The target was a nucleotidyltransferase from a Chloroflexia bacterium.

Target sequence, possibly a single domain: MSRLYDPEPPITVEVDDQGRPATVTWQRREPVREVVNRWRVDDDWWRVPISRTYYTVRTATALLEIYRDDRAGDWYLQRVID

Starting nanobody, numbered sequentially along the chain: QVQLVESGGGLVQAGGSLRLSCAASGRSLSILAMGWFRQAPGKERESVAAIAGGTGYTHYADSVKGRFTISRDNSKNTVYLQMNSLKPEDTAVYYCAAAVIYGSYSGDSEDYWGQGTQVTVSS

Here is the predicted structure of the unmutated complex.
Amino acid sequence: MSRLYDPEPPITVEVDDQGRPATVTWQRREPVREVVNRWRVDDDWWRVPISRTYYTVRTATALLEIYRDDRAGDWYLQRVID
Amino acid sequence: QVQLVESGGGLVQAGGSLRLSCAASGRSLSILAMGWFRQAPGKERESVAAIAGGTGYTHYADSVKGRFTISRDNSKNTVYLQMNSLKPEDTAVYYCAAAVIYGSYSGDSEDYWGQGTQVTVSS
């Protein structure tokens, strides 16, 4: 696995009342047990605006790095952390 | 660390077309955006086109709008520049570049550059 422009697969994320990930559907629909980390990336790289909110989330089966594209509202799986 | 490898350059007559490819590889990183730059002899490097990761938002230099199209292949780690209606002033070394963040802990990005591929447009 070498991933730097390998397309991040889109995923479905359901959020709680505070907008934080509550369930993630990537292989199957799984509750988020813990949001381990959250950070933002905001950039304007030669007039290409980039706005993303990243989360590291723990489920029963995996530790996942996911992000929301804040412009479109879509969610993506960045990687599965071992 | 990220490696960017360009291909598809060559010699073409004015009015012709070329398709450049840039293959990206590396690990434990997030590519925020990719783009193409070019540099003609004796001139400064200039931006040509860029595409954001995720939604694929694009931007083009005024000099290439309507003639060049940047795209990416979601099934491959590759971005493309389709160059149509080529003119002698498009002659340059074309470089692929990417804005990358390392790991899960940094909001700061770094720029990576490929080796360049020569495009020569003859009259």
């Amino acid at each position: 696995m070498s991933r730097l422009y390998d397309p991040e697969p889109p995923i479905t994320v359901e959020v709680d009342d505070q907008g934080r990930p509550a369930t993630v559907t990537w292989q199957r629909r799984e509750p988020v047990r813990e949001v381990v980390n959250r950070w933002r990336v905001d950039d304007d790289w030669w007039r290409v605006p980039i706005s993303r909110t990243y989360y590291t989330v723990r489920t029963a089966t995996a530790l996942l790095e996911i992000y929301r594209d804040d412009r479109a509202g879509d969610w993506y799986l960045q990687r599965v952390i071992d | 660390q990220v490696q960017l490898v360009e291909s598809g350059g060559g010699l073409v007559q004015a009015g012709g077309s070329l398709r450049l490819s840039c293959a990206a590889s590396g690990r434990s990183l997030s590519i925020l955006a990719m783009g193409w730059f070019r540099q003609a002899p004796g001139k400064e490097r200039e931006s040509v086109a860029a595409i954001a990761g995720g939604t694929g938002y694009t931007h083009y230099a005024d000099s290439v709008k309507g003639r060049f199209t940047i795209s990416r292949d979601n099934s491959k780690n590759t971005v493309y520049l389709q160059m149509n209606s080529l003119k002698p002033e498009d002659t340059a070394v074309y470089y692929c570049a990417a804005a990358v963040i390392y790991g899960s802990y940094s909001g700061d990005s770094e720029d990576y550059w490929g080796q360049g591929t020569q495009v020569t447009v003859s009259s």

All structures and binding changes here were computed, and none was checked by experiment.

## Candidate 1: positions 31 and 104

On a first computed pass, Ile31→Glu with Ser104→Arg seemed to hurt binding relative to the starting design, which remained the parent. Binder Ile31 had grazed target Glu8 and Arg52, while binder Ser104 had rested on target Trp39 and hydrogen-bonded to Glu65 and Arg79. The candidate could not be placed reliably, so repulsion between the new charges and target Glu8 or Arg79 was only a possibility.

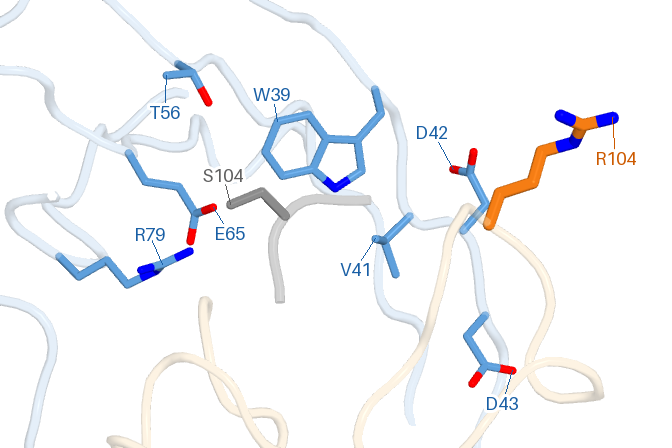
Ser104→Arg overlaid on the parent's pose near target Trp39, Glu65 and Arg79, with the old side chain gray, the new one orange and target residues blue. Dashes in these pictures mark polar contacts in a single prediction; the text counts only contacts that most of the models share.

## Candidate 2: positions 35 and 98

The predicted effect of Gly35→Val with Ala98→Trp on binding was detrimental, and both were dropped. The original residues had lain just within reach of target Trp45, with the glycine also near Trp46. No dependable complex emerged, though the added bulk may have crowded these rings or the binder's own core.

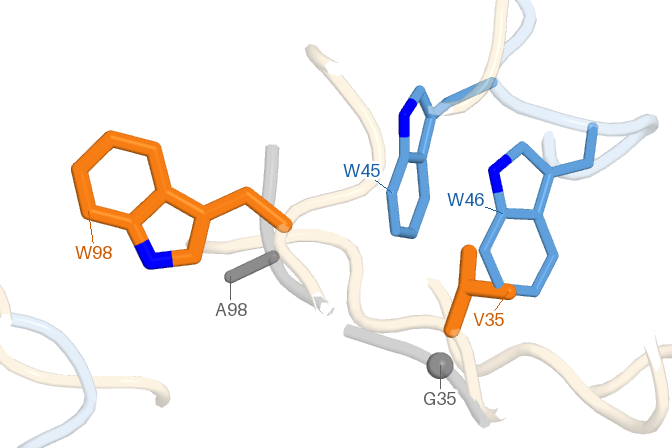
Gly35→Val and Ala98→Trp overlaid on the parent's pose beside target Trp45 and Trp46.

## Candidate 3: positions 32 and 98

Leu32→Tyr with Ala98→Asp was notable for impairing predicted binding, and the parent stood. Binder Leu32 had nestled against target Val41, Ile50 and Arg52. A larger ring there, or a carboxylate near target Trp45, could have fitted poorly, but the binding mode was too uncertain to tell.

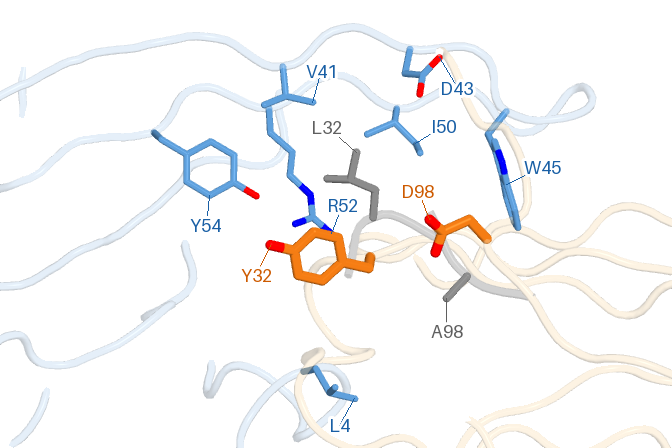
Leu32→Tyr and Ala98→Asp overlaid on the parent's pose near target Val41, Trp45, Ile50 and Arg52.

## Candidate 4: positions 52 and 99

With Ala52→Leu and Ala99→Tyr, the binder was predicted to hold more tightly than the parent, and both were carried forward. The leucine packed against target Val48 and Ile50, where alanine had only brushed Val48. The tyrosine kept its predecessor's contact with target Trp45, added Ile50 and hydrogen-bonded to Asp43. Both plausibly filled space along a largely hydrophobic surface, though their contributions could not be separated.

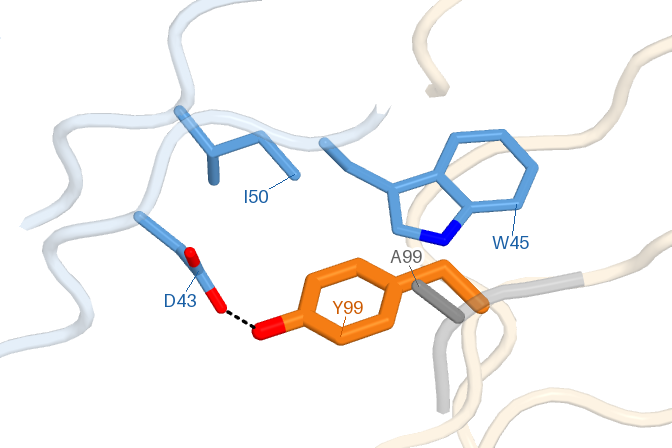
Ala99→Tyr beside target Asp43, Trp45 and Ile50.

## Candidate 5: positions 34 and 50

The binder with Met34→Tyr and Ala50→Val was expected to bind more avidly than the parent, and replaced it. The methionine had skimmed target Trp45, whereas the tyrosine hydrogen-bonded to target Asp6. Valine turned alanine's marginal contacts with target Trp45 and Val48 into close packing, and binder Arg72 gained a salt bridge to target Asp6. Either the polar anchoring or the extra hydrophobic burial could have helped.

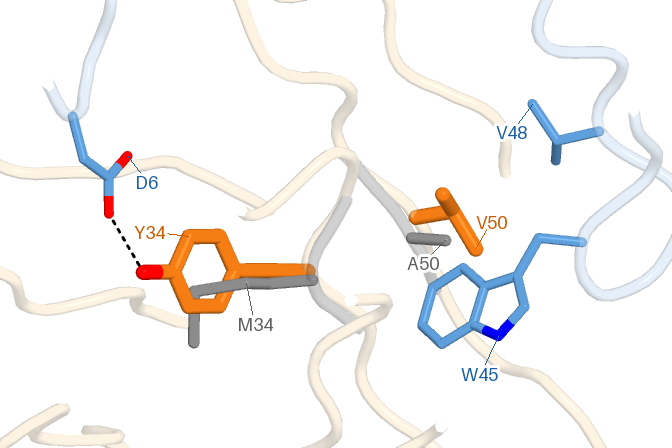
Ala50→Val and Met34→Tyr with target Asp6, Trp45 and Val48.

## Candidate 6: positions 102 and 104

In the prediction, Tyr102→Lys with Ser104→Tyr seemed to help binding, and both were kept. Binder position 102 had no stable target contact before or after. In this parent, the serine had packed against target Trp39 and made a backbone hydrogen bond to it. The new tyrosine instead lay against target Arg79 and hydrogen-bonded to it. Aromatic rings pair well with arginine, but this mutation was not tested alone.

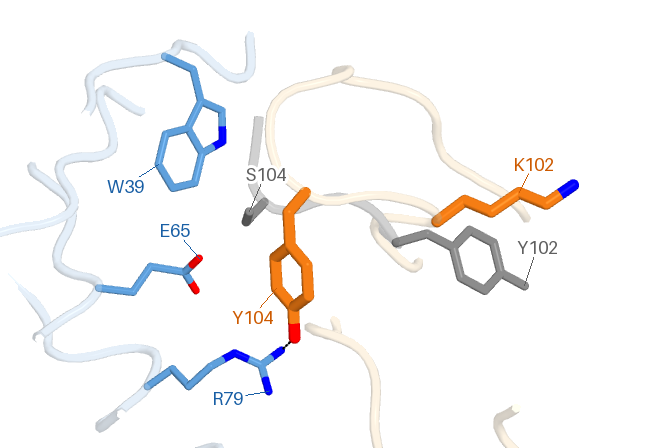
Ser104→Tyr and Tyr102→Lys with target Trp39, Glu65 and Arg79.

## Candidate 7: positions 34 and 105

The computed effect of Tyr34→His with Tyr105→Trp on binding was unfavorable, so neither was kept. Histidine preserved the hydrogen bond to target Asp6 but lost the packing against it. Binder Tyr105 had leaned on target Asn37 and Trp39, which tryptophan only grazed. Looser packing at either site may have been responsible.

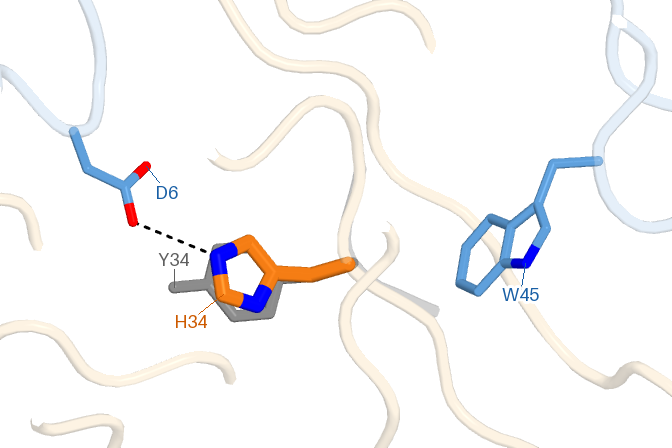
Tyr34→His near target Asp6 and Trp45.

## Candidate 8: positions 32, 106 and 108

The combination of Leu32→Ile, Ser106→Pro and Asp108→Ser merited a look because it improved modelled binding, and it became the parent. Isoleucine retained the packing against target Ile50 and the backbone hydrogen bond to Arg52, and also reached Val41. Proline lightly touched target Trp39 and Arg40, where serine had made no lasting contact, while binder position 108 stayed unengaged. Binder Ser30 gained a hydrogen bond to target Glu65. A better hydrophobic fit or a stiffer CDR3 loop could have contributed.

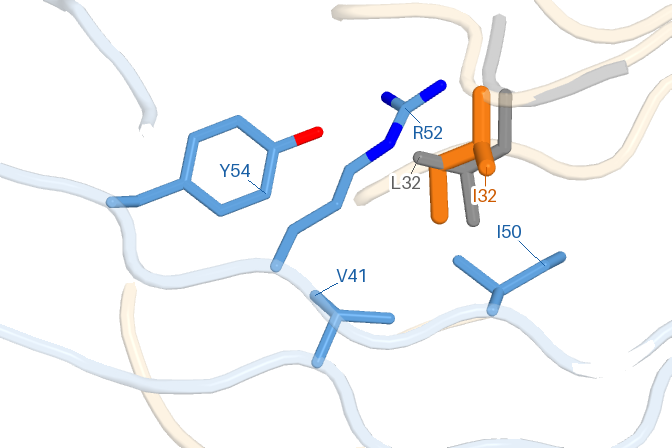
Leu32→Ile among target Val41, Ile50, Arg52 and Tyr54.

## Candidate 9: positions 52 and 105

With Leu52→Gly and Tyr105→Leu, predicted binding was far looser than the parent's, and the pair was discarded. Glycine gave up the packing against target Val48 and Ile50, and neighboring binder Gly53 lost its backbone hydrogen bond to target Arg52. Binder position 105 lost only a faint contact with target Trp39, which suggested, without proving, that the glycine cost more.

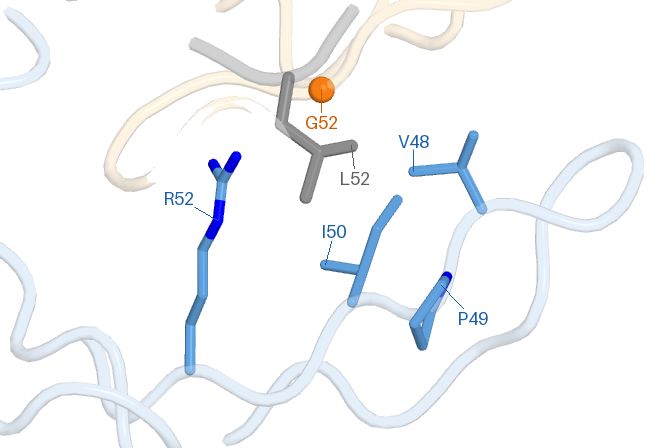
Leu52→Gly near target Val48, Ile50 and Arg52.

## Candidate 10: positions 28 and 52

The binder with Ser28→Asp and Leu52→Tyr was expected to bind much less avidly than the parent, and was set aside. Aspartate kept serine's backbone hydrogen bond to target Arg79. Tyrosine still covered target Val48 and Ile50 and added hydrogen bonds to Arg52 and Asp69. However, binder Ser30 lost its bonds to target Glu65 and Arg79, and binder Ile32 its backbone bond to target Arg52. The larger ring or the new charge may have unsettled CDR1.

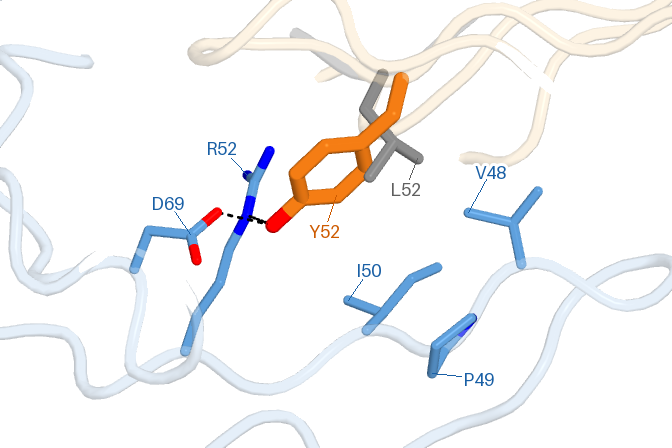
Leu52→Tyr with target Val48, Ile50, Arg52 and Asp69.

## Candidate 11: positions 31 and 106

As modelled, Ile31→Phe with Pro106→Leu seemed to hurt binding, leaving the parent in place. Like isoleucine, phenylalanine only skirted target Asp6, Glu8 and Gln78, now also brushing Arg52. Leucine lost proline's light contacts, and binder Tyr104, which had settled against target Trp39, came away from it. The extra hydrophobic bulk apparently found little to bury itself against.

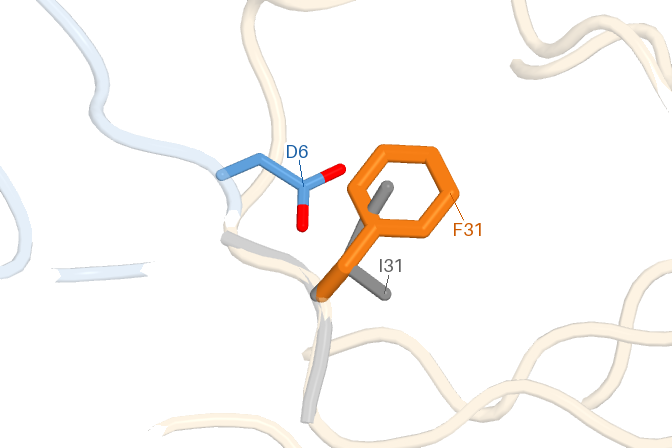
Ile31→Phe near target Asp6.

## Candidate 12: positions 53 and 57

The predicted effect of Gly53→Leu with Tyr57→Ser on binding was about neutral, and the parent was retained. Leucine kept the backbone hydrogen bond to target Arg52 and added one to Tyr67, while serine gave up tyrosine's packing against target Val48. Elsewhere, binder Ile31 gained a backbone bond to target Gln78, and binder Tyr34 lost its bond to target Asp6. Gains and losses appeared to cancel.

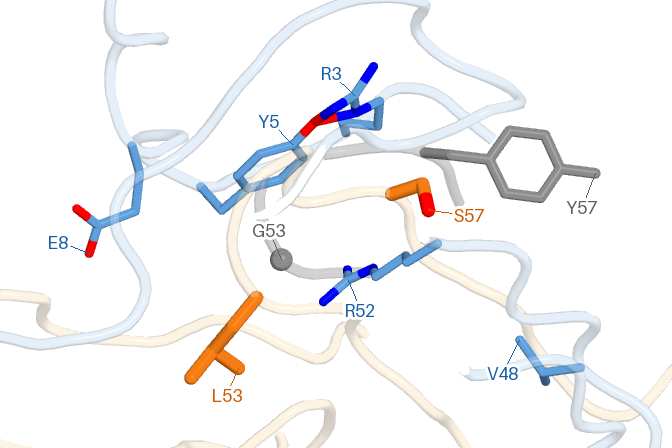
Gly53→Leu and Tyr57→Ser with target Glu8, Val48 and Arg52.

## Candidate 13: positions 54 and 105

Gly54→Leu with Tyr105→Phe was notable for sharply impairing predicted binding, and was not adopted. Leucine exchanged glycine's backbone hydrogen bond to target Glu8 for packing against Pro7, Glu8 and Tyr76. Phenylalanine lost the slight contact with target Trp39. Binder Ser28 and Ser30 also lost bonds to target Arg79 and Glu65, respectively, suggesting a shift that reached CDR1.

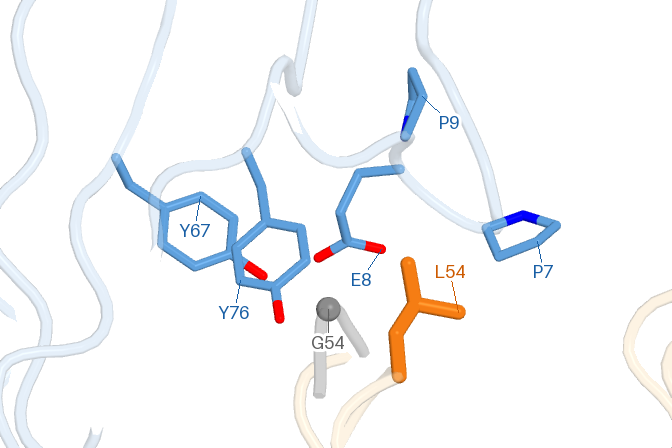
Gly54→Leu beside target Pro7, Glu8 and Tyr76.

## Candidate 14: positions 54 and 111

With Gly54→Tyr and Asp111→Ser, the binder was computed to hold more loosely than the parent, which stayed. The tyrosine spread over target Pro7 through Pro10 and Tyr76, but the backbone bond to Glu8 disappeared again. Serine kept aspartate's hydrogen bond to target Trp45 without its packing. Both replacements of binder Gly54 were consistent with a loop shape that favors glycine, though neither was tested alone.

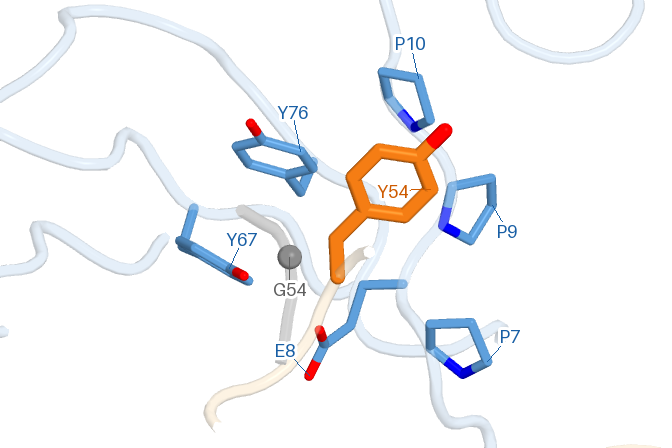
Gly54→Tyr beside target Pro7, Glu8, Pro9, Pro10 and Tyr76.

## Candidate 15: positions 29 and 97

The binder with Leu29→His and Ala97→Phe was expected to bind far less avidly than the parent, and was dropped. Histidine, like leucine, scarcely met target Leu4 and Arg79. Phenylalanine extended alanine's contact with target Trp45 to Trp46, but binder Phe37 lost its own packing against Trp45. The new ring may have intruded on an already filled pocket.

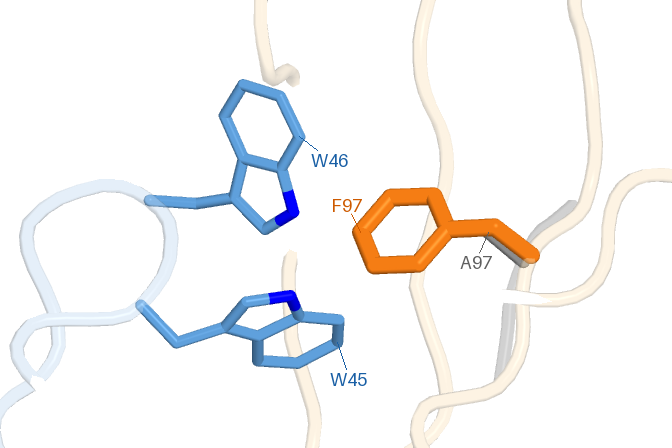
Ala97→Phe beside target Trp45 and Trp46.

## Candidate 16: positions 97, 99 and 105

By computation, Ala97→Ile, Tyr99→Leu and Tyr105→Phe together seemed to hurt binding badly, and none was kept. Isoleucine again put bulk against target Trp45 and Trp46. Leucine held on to target Trp45 but lost Ile50 and, lacking a hydroxyl, the bond to Asp43. Phenylalanine brushed target Asn37 instead of Trp39. Crowding and the missing hydrogen bond were both plausible causes.

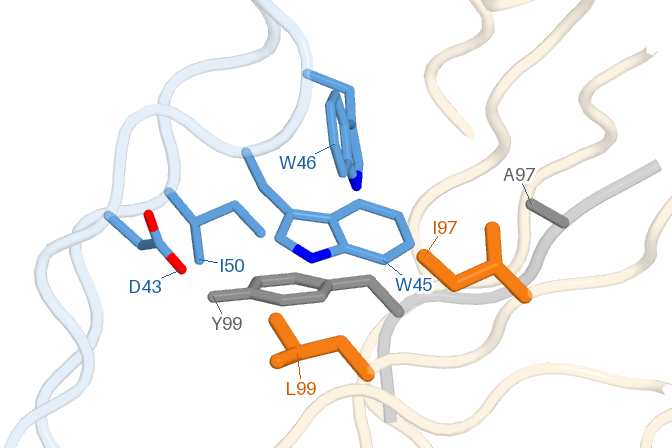
Tyr99→Leu and Ala97→Ile with target Asp43, Trp45, Trp46 and Ile50.

## Candidate 17: position 34

The modelled effect of Tyr34→Asn on binding was detrimental, so the tyrosine stayed. Asparagine lost both the hydrogen bond and the packing with target Asp6, and merely grazed Trp45. Binder Arg72 also stopped packing against target Asp6. This single mutation suggested that polarity was insufficient without tyrosine's reach and broad ring, in keeping with the earlier histidine.

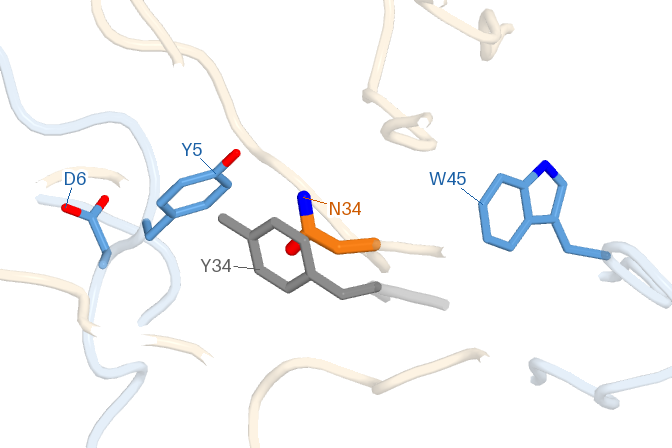
Tyr34→Asn near target Tyr5, Asp6 and Trp45.

## Candidate 18: position 29

Leu29→Gln merited a look because it improved predicted binding, and it was carried forward. Both side chains made only glancing contact with target Leu4 and Arg79, so local contacts did not explain the gain. Elsewhere, binder Asp111 acquired a hydrogen bond to target Trp46.

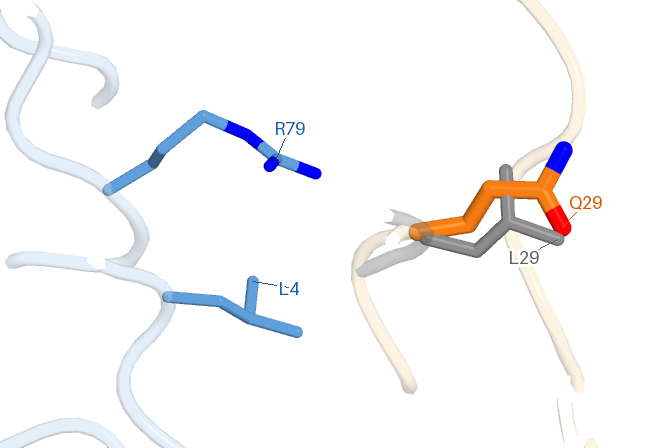
Leu29→Gln near target Leu4 and Arg79.

## Candidate 19: positions 99 and 104

With Tyr99→Glu and Tyr104→Ser, predicted binding was much looser than the parent's, and both were rejected. Binder Tyr99 had engaged target Asp43, Trp45 and Ile50, while binder Tyr104 had rested on target Trp39 with a backbone bond to Asn37. No trustworthy complex was obtained, but removing both rings and placing a carboxylate near target Asp43 were likely liabilities.

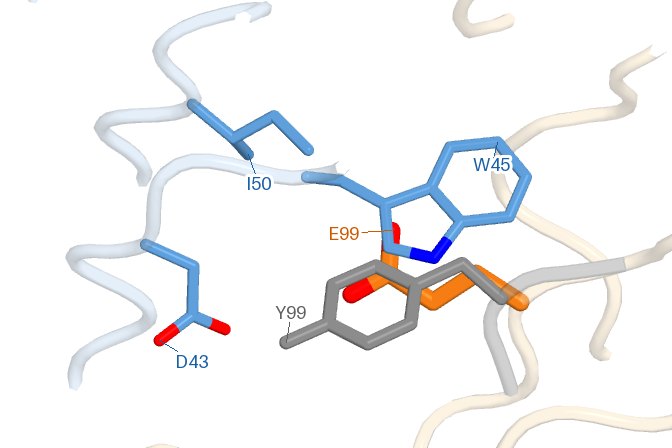
Tyr99→Glu overlaid on the parent's pose beside target Asp43, Trp45 and Ile50.

## The resulting design

Candidate 18 was the best overall, with far better predicted binding than the start and a confidently modelled interface. It carried Leu29→Gln, Leu32→Ile, Met34→Tyr, Ala50→Val, Ala52→Leu, Ala99→Tyr, Tyr102→Lys, Ser104→Tyr, Ser106→Pro and Asp108→Ser.

Final sequence: QVQLVESGGGLVQAGGSLRLSCAASGRSQSIIAYGWFRQAPGKERESVAVILGGTGYTHYADSVKGRFTISRDNSKNTVYLQMNSLKPEDTAVYYCAAYVIKGYYPGSSEDYWGQGTQVTVSS

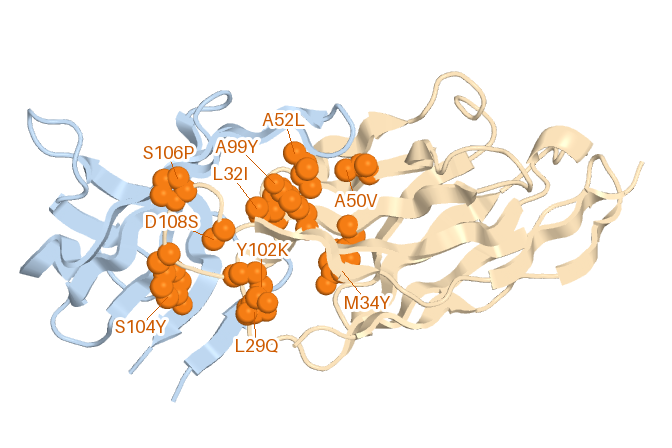
The final complex, with the target pale blue, the binder pale orange and side chains that differ from the start as orange spheres.

## What the predictions favored

The predictions favored a close hydrophobic fit around target Trp45, Trp46, Val48 and Ile50. On the binder, this meant medium aliphatic side chains at positions 32, 50 and 52, a small alanine at 97, and the framework rings of Phe37 and Trp113. Tyrosine suited binder positions 34 and 99, where it both packed and hydrogen-bonded to target Asp6 and Asp43, respectively. Around this core, binder Tyr104 lay on target Trp39, binder Ser30 bonded to target Glu65 and Arg79, and binder Asp111 bonded to target Trp45 and Trp46.

The predictions disfavored added bulk at binder positions 35, 54, 97 and 98, glycine or tyrosine in place of Leu52, and shorter replacements for Tyr34 or Tyr99. Every candidate that replaced binder Tyr105 also fared worse. Most of these mutations came in groups, so only the preferences for glutamine over leucine at 29 and tyrosine over asparagine at 34 were isolated. New contacts generally did not pay when they cost binder Ser30 its bond to target Glu65 or disturbed the packing around target Trp45.